The starting design is a 116-residue nanobody that sits against a helix-turn-helix domain-containing protein from Curtobacterium, using all three CDR loops and part of its framework.

Target sequence: MTVDAPMKTELPSPRLRRLLTLAETADALRKNESQLRWMIQQKTAPPHAKVGGRIYFDADLLAAWLDEQFEASA

Starting nanobody: EVQLVESGGGQVETGGSLRLSCQASGSISLLLFMAWFRQRPGKEREFVATINIGDGSTTYGSSVKGRFTISRDNAKSTVYLQMNSLKPEDTAVYYCYASSIRYSSWGQGTQVTVSS

Predicted starting complex, target first:
Amino acid sequence: MTVDAPMKTELPSPRLRRLLTLAETADALRKNESQLRWMIQQKTAPPHAKVGGRIYFDADLLAAWLDEQFEASA
Amino acid sequence: EVQLVESGGGQVETGGSLRLSCQASGSISLLLFMAWFRQRPGKEREFVATINIGDGSTTYGSSVKGRFTISRDNAKSTVYLQMNSLKPEDTAVYYCYASSIRYSSWGQGTQVTVSS
Repeated sequence: MTVDAPMKTELPSPRLRRLLTLAETADALRKNESQLRWMIQQKTAPPHAKVGGRIYFDADLLAAWLDEQFEASA
Repeated sequence: EVQLVESGGGQVETGGSLRLSCQASGSISLLLFMAWFRQRPGKEREFVATINIGDGSTTYGSSVKGRFTISRDNAKSTVYLQMNSLKPEDTAVYYCYASSIRYSSWGQGTQVTVSS
């Protein structure tokens, strides 16, 4: 299934807290936090933002980043 | 919550340029990212570009890197997508996306058509 977010009628859907922590993102990538922090330092990590000293990743942007990785390897 | 209004779509010939705008309103002080996605005919929605609202850093999809530029205004309420060297395969509905600490929002989309 490759449908991400419905564009037509998704406004009523709950969208609270669609952010992932560093730990959650590392787990999703099958990595530990140190590996993900290294990726951030090397500028190879998914899009991220720092809020109050913590790093967050957007779930939709992470999914898109993963799609780009697979397409680049094709 | 944040409302997004896209503008700037239209028809242009191959090799041409367009600039899309997305104006955010509402609870914009909590925005972390704004982004552009597109859905080409018969294809799934795909990532185009994103900008980190806080530090201005950008990330681009591989198919548009070098041709498209995402930017923001000084008030950080509007983002732009400058699309240069347009190709027929850039024909799509372009959607603005915004993400904050609490929620995410999608715009209604604006059609871009690149004719050969």

Numbering runs sequentially along each chain, not by an antibody scheme. The binder's Phe33, Phe37 and Phe47 gather around Leu61 on a target helix. CDR2 meets the target loop at Pro47 and His48, while CDR3 reaches target Asp58, Asp60 and an arginine-rich stretch. However plausible they look, all structures and binding effects here are computed, not measured.

Each step makes substitutions in the template, the best design so far.

## Step 1: Positions 50, 99 and 103

The binder's Thr50 (CDR2) rests on target Pro47 and Leu61. In CDR3, Ser99 hydrogen-bonds to target Asp58, and Tyr103 leans on target Arg15. Does p.Thr50Tyr + p.Ser99Leu + p.Tyr103Trp gain or lose affinity?

It is predicted to lose affinity, so the template stays. No reliable binding arrangement emerges. All three side chains grow, so crowding is possible, but none can be singled out.

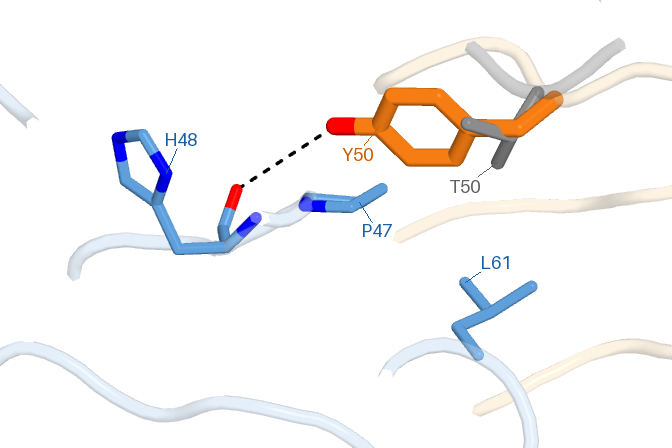
Close-up of p.Thr50Tyr with target Pro47, His48 and Leu61, showing the old side chain in gray, the new in orange and the target's residues in blue. Each close-up shows one of several predicted models, with close polar atoms joined by dashes; the discussion ignores those that don't recur across predictions.

## Step 2: Positions 33 and 104

Phe33 in CDR1 contacts target Pro47, His48, Ala49, Asp58 and Leu61, while Ser104 in CDR3 only grazes the target. Gain, loss or no change from p.Phe33His + p.Ser104Lys?

Essentially no predicted change, and neither is kept. His33 gives up some packing but hydrogen-bonds to the backbone of target His48, and Lys104 forms a salt bridge with target Asp60. Polar gains may offset packing lost here and elsewhere.

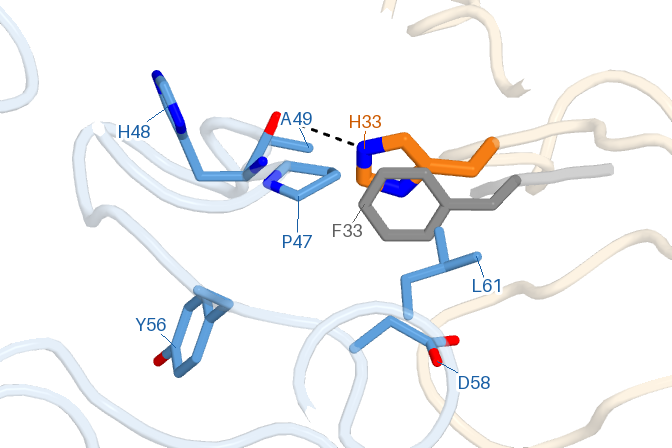
The p.Phe33His substitution among target Pro47, His48, Asp58 and Leu61.

## Step 3: Positions 59 and 104

Thr59 in CDR2 touches target Pro47, and binder Ser104 skims target Arg15, Arg18 and Asp60. How would a version carrying p.Thr59Trp + p.Ser104Phe compare?

Its predicted affinity is far higher, and it becomes the template. Trp59 spreads across target Pro46, Pro47 and His48 and hydrogen-bonds to the Ala45 backbone. Phe104 meets target Arg15, which binder Tyr103 releases. An indole suits this loop, offering prolines a flat face and the backbone an NH, though either substitution could contribute.

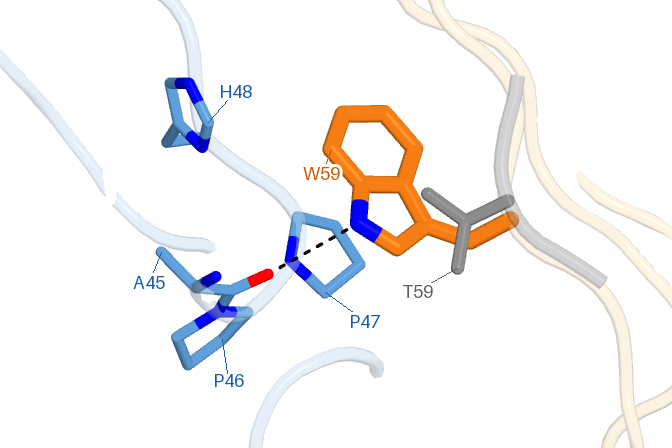
The p.Thr59Trp substitution beside target Ala45, Pro46, Pro47 and His48.

## Step 4: Position 102

Arg102 in CDR3 now only brushes target Arg15, Leu16 and Arg17. Could p.Arg102Thr weaken the interaction?

Probably not: modelled affinity stays similar, and the template is unchanged. Thr102 makes a backbone-to-backbone hydrogen bond with target Arg17, which needs no particular side chain.

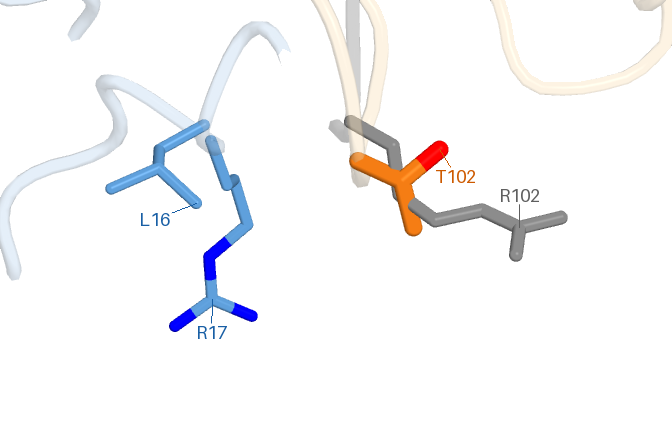
The p.Arg102Thr substitution near target Leu16 and Arg17.

## Step 5: Positions 33 and 59

Binder Phe33 spans the surface from target Pro47 to Leu61, and binder Trp59 covers the target loop from Ala45 to His48. Is affinity gained or lost with p.Phe33Val + p.Trp59Val?

A great deal is lost in the prediction, and the pair is dropped. The variant finds no dependable placement. Valine is hydrophobic but presumably too short to replace a ring at one or both sites.

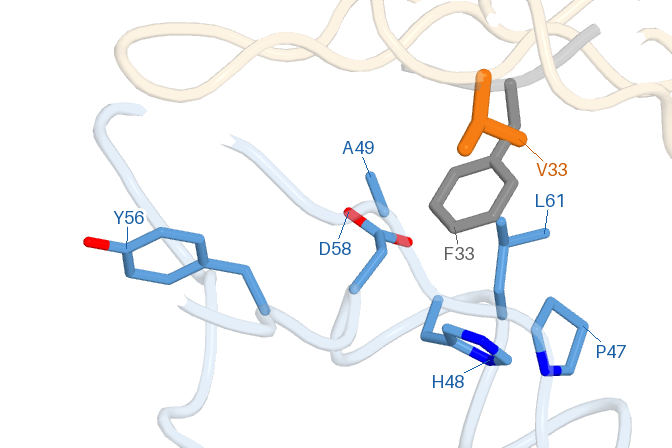
The p.Phe33Val substitution with target Pro47, His48, Ala49 and Leu61.

## Step 6: Position 50

Binder Thr50 lies against target Pro47 and Leu61. Does p.Thr50Ile bring a gain, a loss or no change?

A predicted gain, and Ile50 joins the template. It touches the same two residues, while binder Phe47 trades target Leu61 for Trp65. Isoleucine keeps threonine's branched shape without the hydroxyl, which probably suits these nonpolar neighbours.

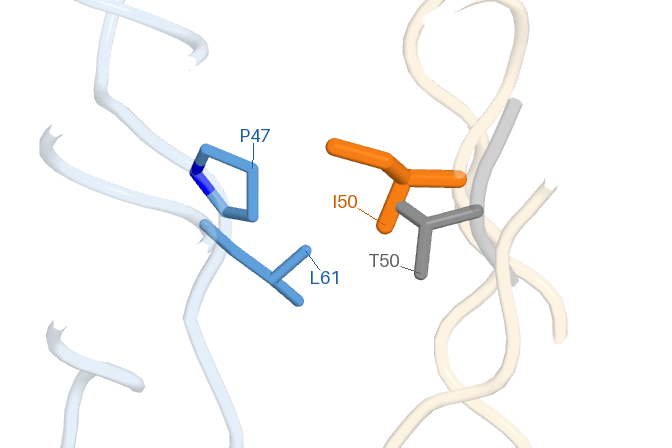
The p.Thr50Ile substitution beside target Pro47 and Leu61.

## Step 7: Positions 97 and 104

In CDR3, Tyr97 hydrogen-bonds to target Asp58 and Asp60 and presses against Asp58 and Leu61. Binder Phe104 lies on target Arg15 and Arg17. Where would p.Tyr97Phe + p.Phe104Ser leave affinity?

Higher, by prediction, and both are carried forward. Phe97 retains only target Leu61, Ser104 makes little contact, and binder Ile101 picks up target Leu19. Perhaps the tyrosine's hydrogen bonds do not repay the cost of taking water away from the aspartates, but this step cannot separate the substitutions.

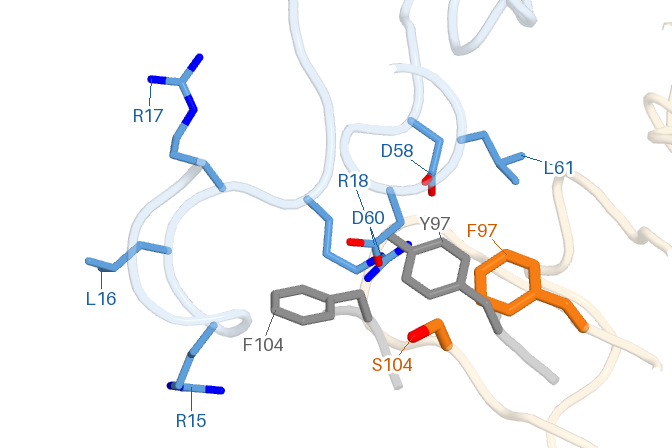
The p.Tyr97Phe + p.Phe104Ser pair with target Arg15, Arg17, Asp58, Asp60 and Leu61.

## Step 8: Position 52

Asn52 in CDR2 hydrogen-bonds to the backbone of target His48. Could p.Asn52Asp weaken binding?

Yes, the predicted loss is large, so Asn52 stays. The variant has no convincing bound structure. Aspartate has nearly the same shape but is charged and cannot donate a hydrogen bond, suggesting that the amide NH2 is what matters.

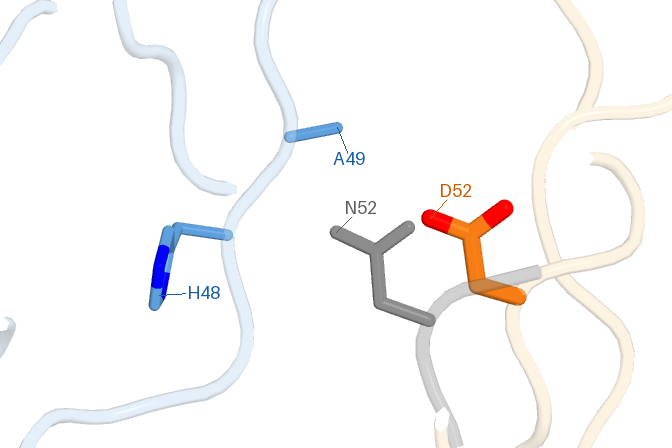
The p.Asn52Asp substitution next to target His48 and Ala49.

## Step 9: Positions 33, 52 and 103

Binder Phe33 covers the patch around target Pro47 and Leu61, binder Asn52 holds the target His48 backbone, and binder Tyr103 grazes target Arg18. Does affinity rise or fall with p.Phe33Leu + p.Asn52Thr + p.Tyr103Phe?

Computed affinity falls steeply, and the template stands. Leu33 reaches only target Ala49 and Leu61, Thr52 lacks the hydrogen bond, and Phe103 has no stable partner. A loosened hold around target His48 is a likely cause, though the blame cannot be divided.

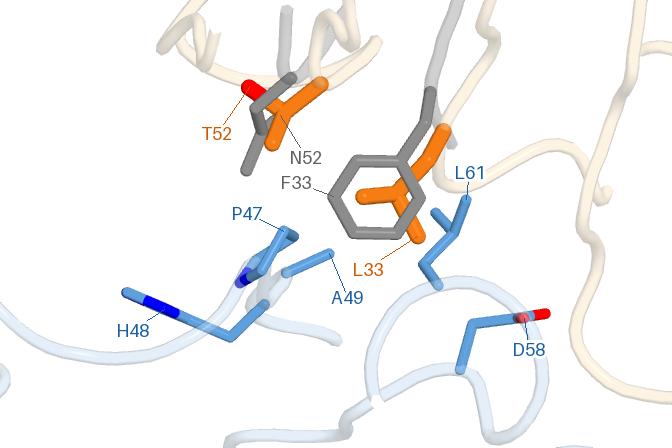
The p.Phe33Leu + p.Asn52Thr substitutions with target Pro47, His48, Ala49 and Leu61.

## Step 10: Position 102 again

Binder Arg102 makes glancing contact with target Arg15 and Arg18. Gain, loss or neither from p.Arg102Gln?

Neither, according to the prediction, so Arg102 remains. Gln102 just brushes target Arg18. As with threonine, removing the charge seems to matter little here.

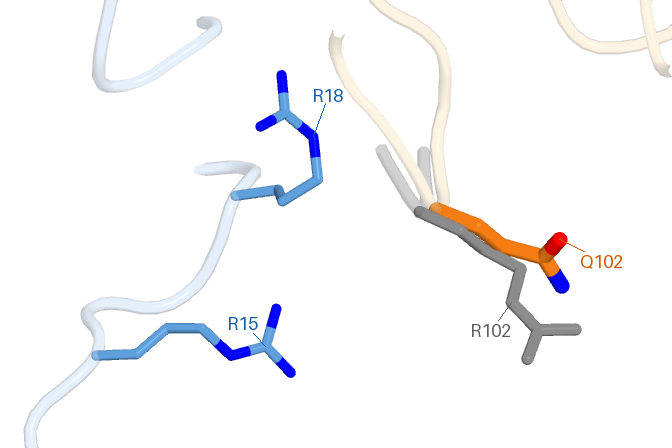
The p.Arg102Gln substitution near target Arg15 and Arg18.

## Step 11: Positions 30, 101 and 103

Leu30 in CDR1 has no lasting target contact. In CDR3, Ile101 rests on target Leu19 and Tyr103 skims target Arg18. How would p.Leu30Gly + p.Ile101Phe + p.Tyr103Trp compare with the template?

Its expected affinity is higher, and all three are adopted. Gly30 remains out of contact, Phe101 sits on target Leu19, and Trp103 gains a backbone hydrogen bond with target Arg18. CDR3 may be better seated, but no single substitution can take the credit.

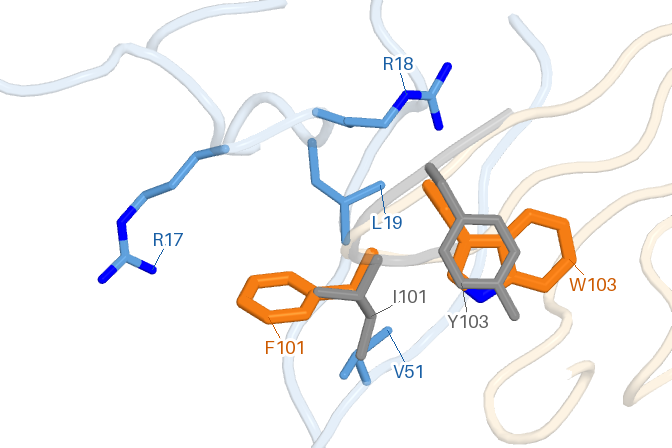
The p.Ile101Phe + p.Tyr103Trp substitutions with target Arg17, Arg18, Leu19 and Val51.

## Step 12: Positions 59 and 102

Binder Trp59 covers target Pro46 to His48 and bonds to the Ala45 backbone, while binder Arg102 hardly reaches target Arg18. Might p.Trp59Phe + p.Arg102Pro weaken the interaction?

Yes, severely in the prediction, and both are discarded. No trustworthy complex emerges. Phenylalanine lacks the indole NH, and proline removes a backbone NH and constrains CDR3, so either could be responsible.

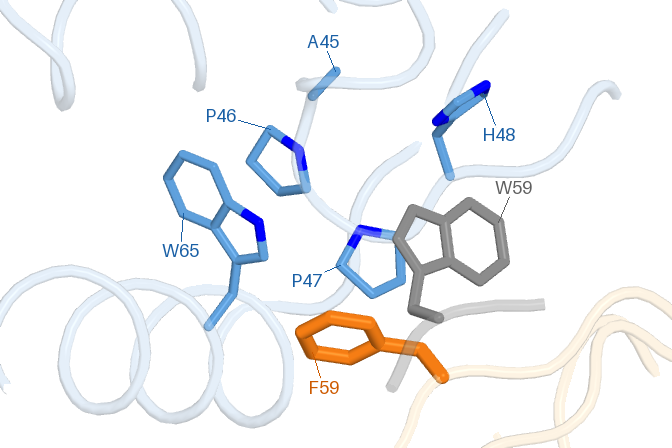
The p.Trp59Phe substitution with target Ala45, Pro46, Pro47, His48 and Trp65.

## Step 13: Position 99

Binder Ser99 hydrogen-bonds to target Asp58. Does p.Ser99Thr lose or gain affinity?

It loses predicted affinity, so serine stays. Thr99 keeps that bond, adds one to target Arg17 and touches Leu61, but binder Trp103 loses its backbone bond with target Arg18. The extra methyl may nudge CDR3 out of position, outweighing the local additions.

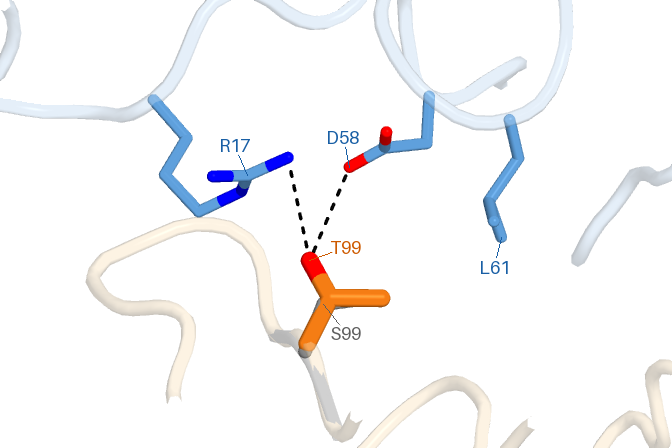
The p.Ser99Thr substitution with target Arg17, Asp58 and Leu61, the old binder laid onto the new pose.

## Step 14: Position 52 again

Binder Asn52 still bonds to the backbone of target His48. Gain, loss or no change from p.Asn52Tyr?

A large predicted loss, leaving the template as it is. The variant cannot be placed with confidence. Tyrosine can donate a hydrogen bond, but probably from the wrong distance and with too much bulk.

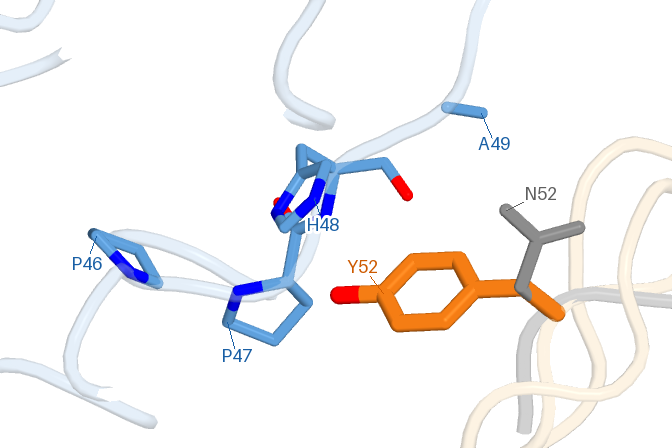
The p.Asn52Tyr variant laid onto the earlier design's pose, with target Pro46, Pro47, His48 and Ala49.

## Step 15: Tyrosine at 97

Binder Phe97 rests against target Leu61. How would affinity compare if p.Phe97Tyr alone restored the hydroxyl?

It is predicted to be lower, and Phe97 is retained. Tyr97 again bonds to target Asp58 and Asp60, but binder Ser100 and Trp103 lose their backbone bonds with target Arg18. This isolates a preference for phenylalanine, possibly because engaging the aspartates shifts the rest of CDR3.

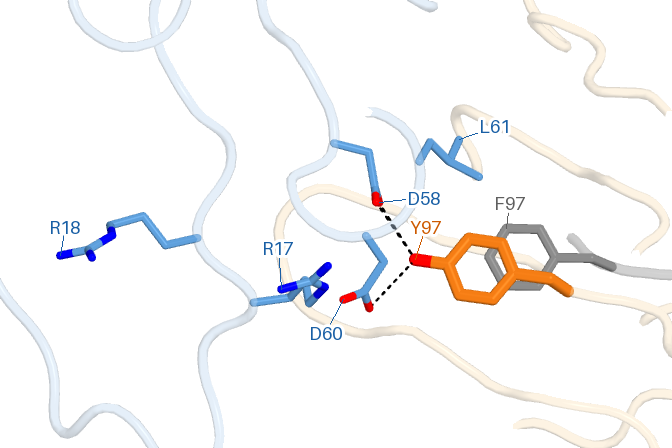
The p.Phe97Tyr substitution with target Arg18, Asp58, Asp60 and Leu61.

## Step 16: Leucine at 97

The contact between binder Phe97 and target Leu61 is nonpolar. Could p.Phe97Leu weaken binding?

Yes, modelled affinity drops sharply, and the template holds. Leu97 scarcely reaches target Leu61, and binder Phe33 and Ser99 lose their interactions with target Asp58, although binder Phe101 gains contacts. The ring apparently fills space that supports its neighbours.

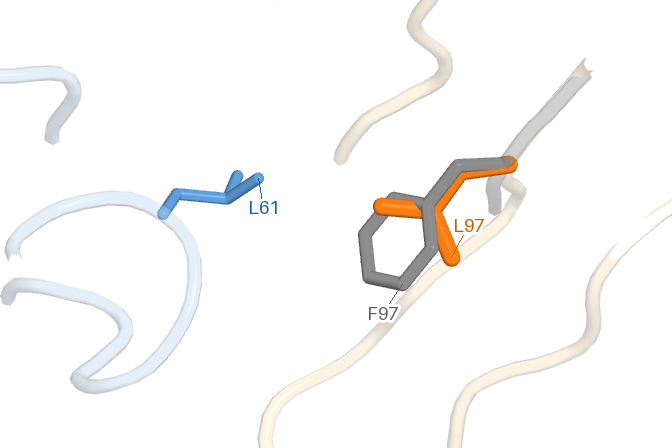
The p.Phe97Leu substitution beside target Leu61, the old binder laid onto the new pose.

## What this target wants

The best design comes from step 11 and carries p.Leu30Gly + p.Thr50Ile + p.Thr59Trp + p.Tyr97Phe + p.Ile101Phe + p.Tyr103Trp. It is predicted to bind far better than the start, with a confidently modelled interface.

Final sequence: EVQLVESGGGQVETGGSLRLSCQASGSISGLLFMAWFRQRPGKEREFVAIINIGDGSTWYGSSVKGRFTISRDNAKSTVYLQMNSLKPEDTAVYYCFASSFRWSSWGQGTQVTVSS

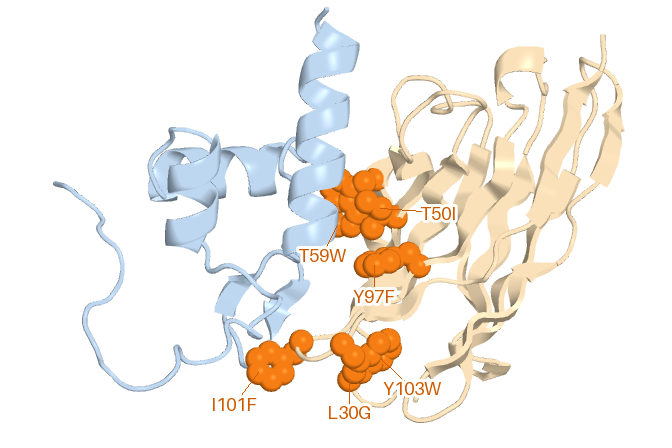
The whole final complex, with the target pale blue, the binder pale orange and side chains that differ from the start as orange spheres.

The predictions favor a nonpolar surface over target Pro47 and Leu61. Single substitutions support isoleucine over threonine at binder position 50, and phenylalanine over tyrosine or leucine at 97. Rings also appear useful at 33 and 59, especially Trp59, though that evidence comes from combined changes.

The favored polar contacts are compact and precise: binder Asn52 to the target His48 backbone, and binder Ser99 to target Asp58. Binder Phe101 and Trp103 belong to a favorable combination near target Arg18 and Leu19, while position 102 tolerates arginine, threonine or glutamine.

The predictions argue against replacing binder Asn52, shrinking 33 and 59 together, enlarging 99, or adding side-chain hydrogen bonds at the expense of CDR3's backbone bonds with target Arg18.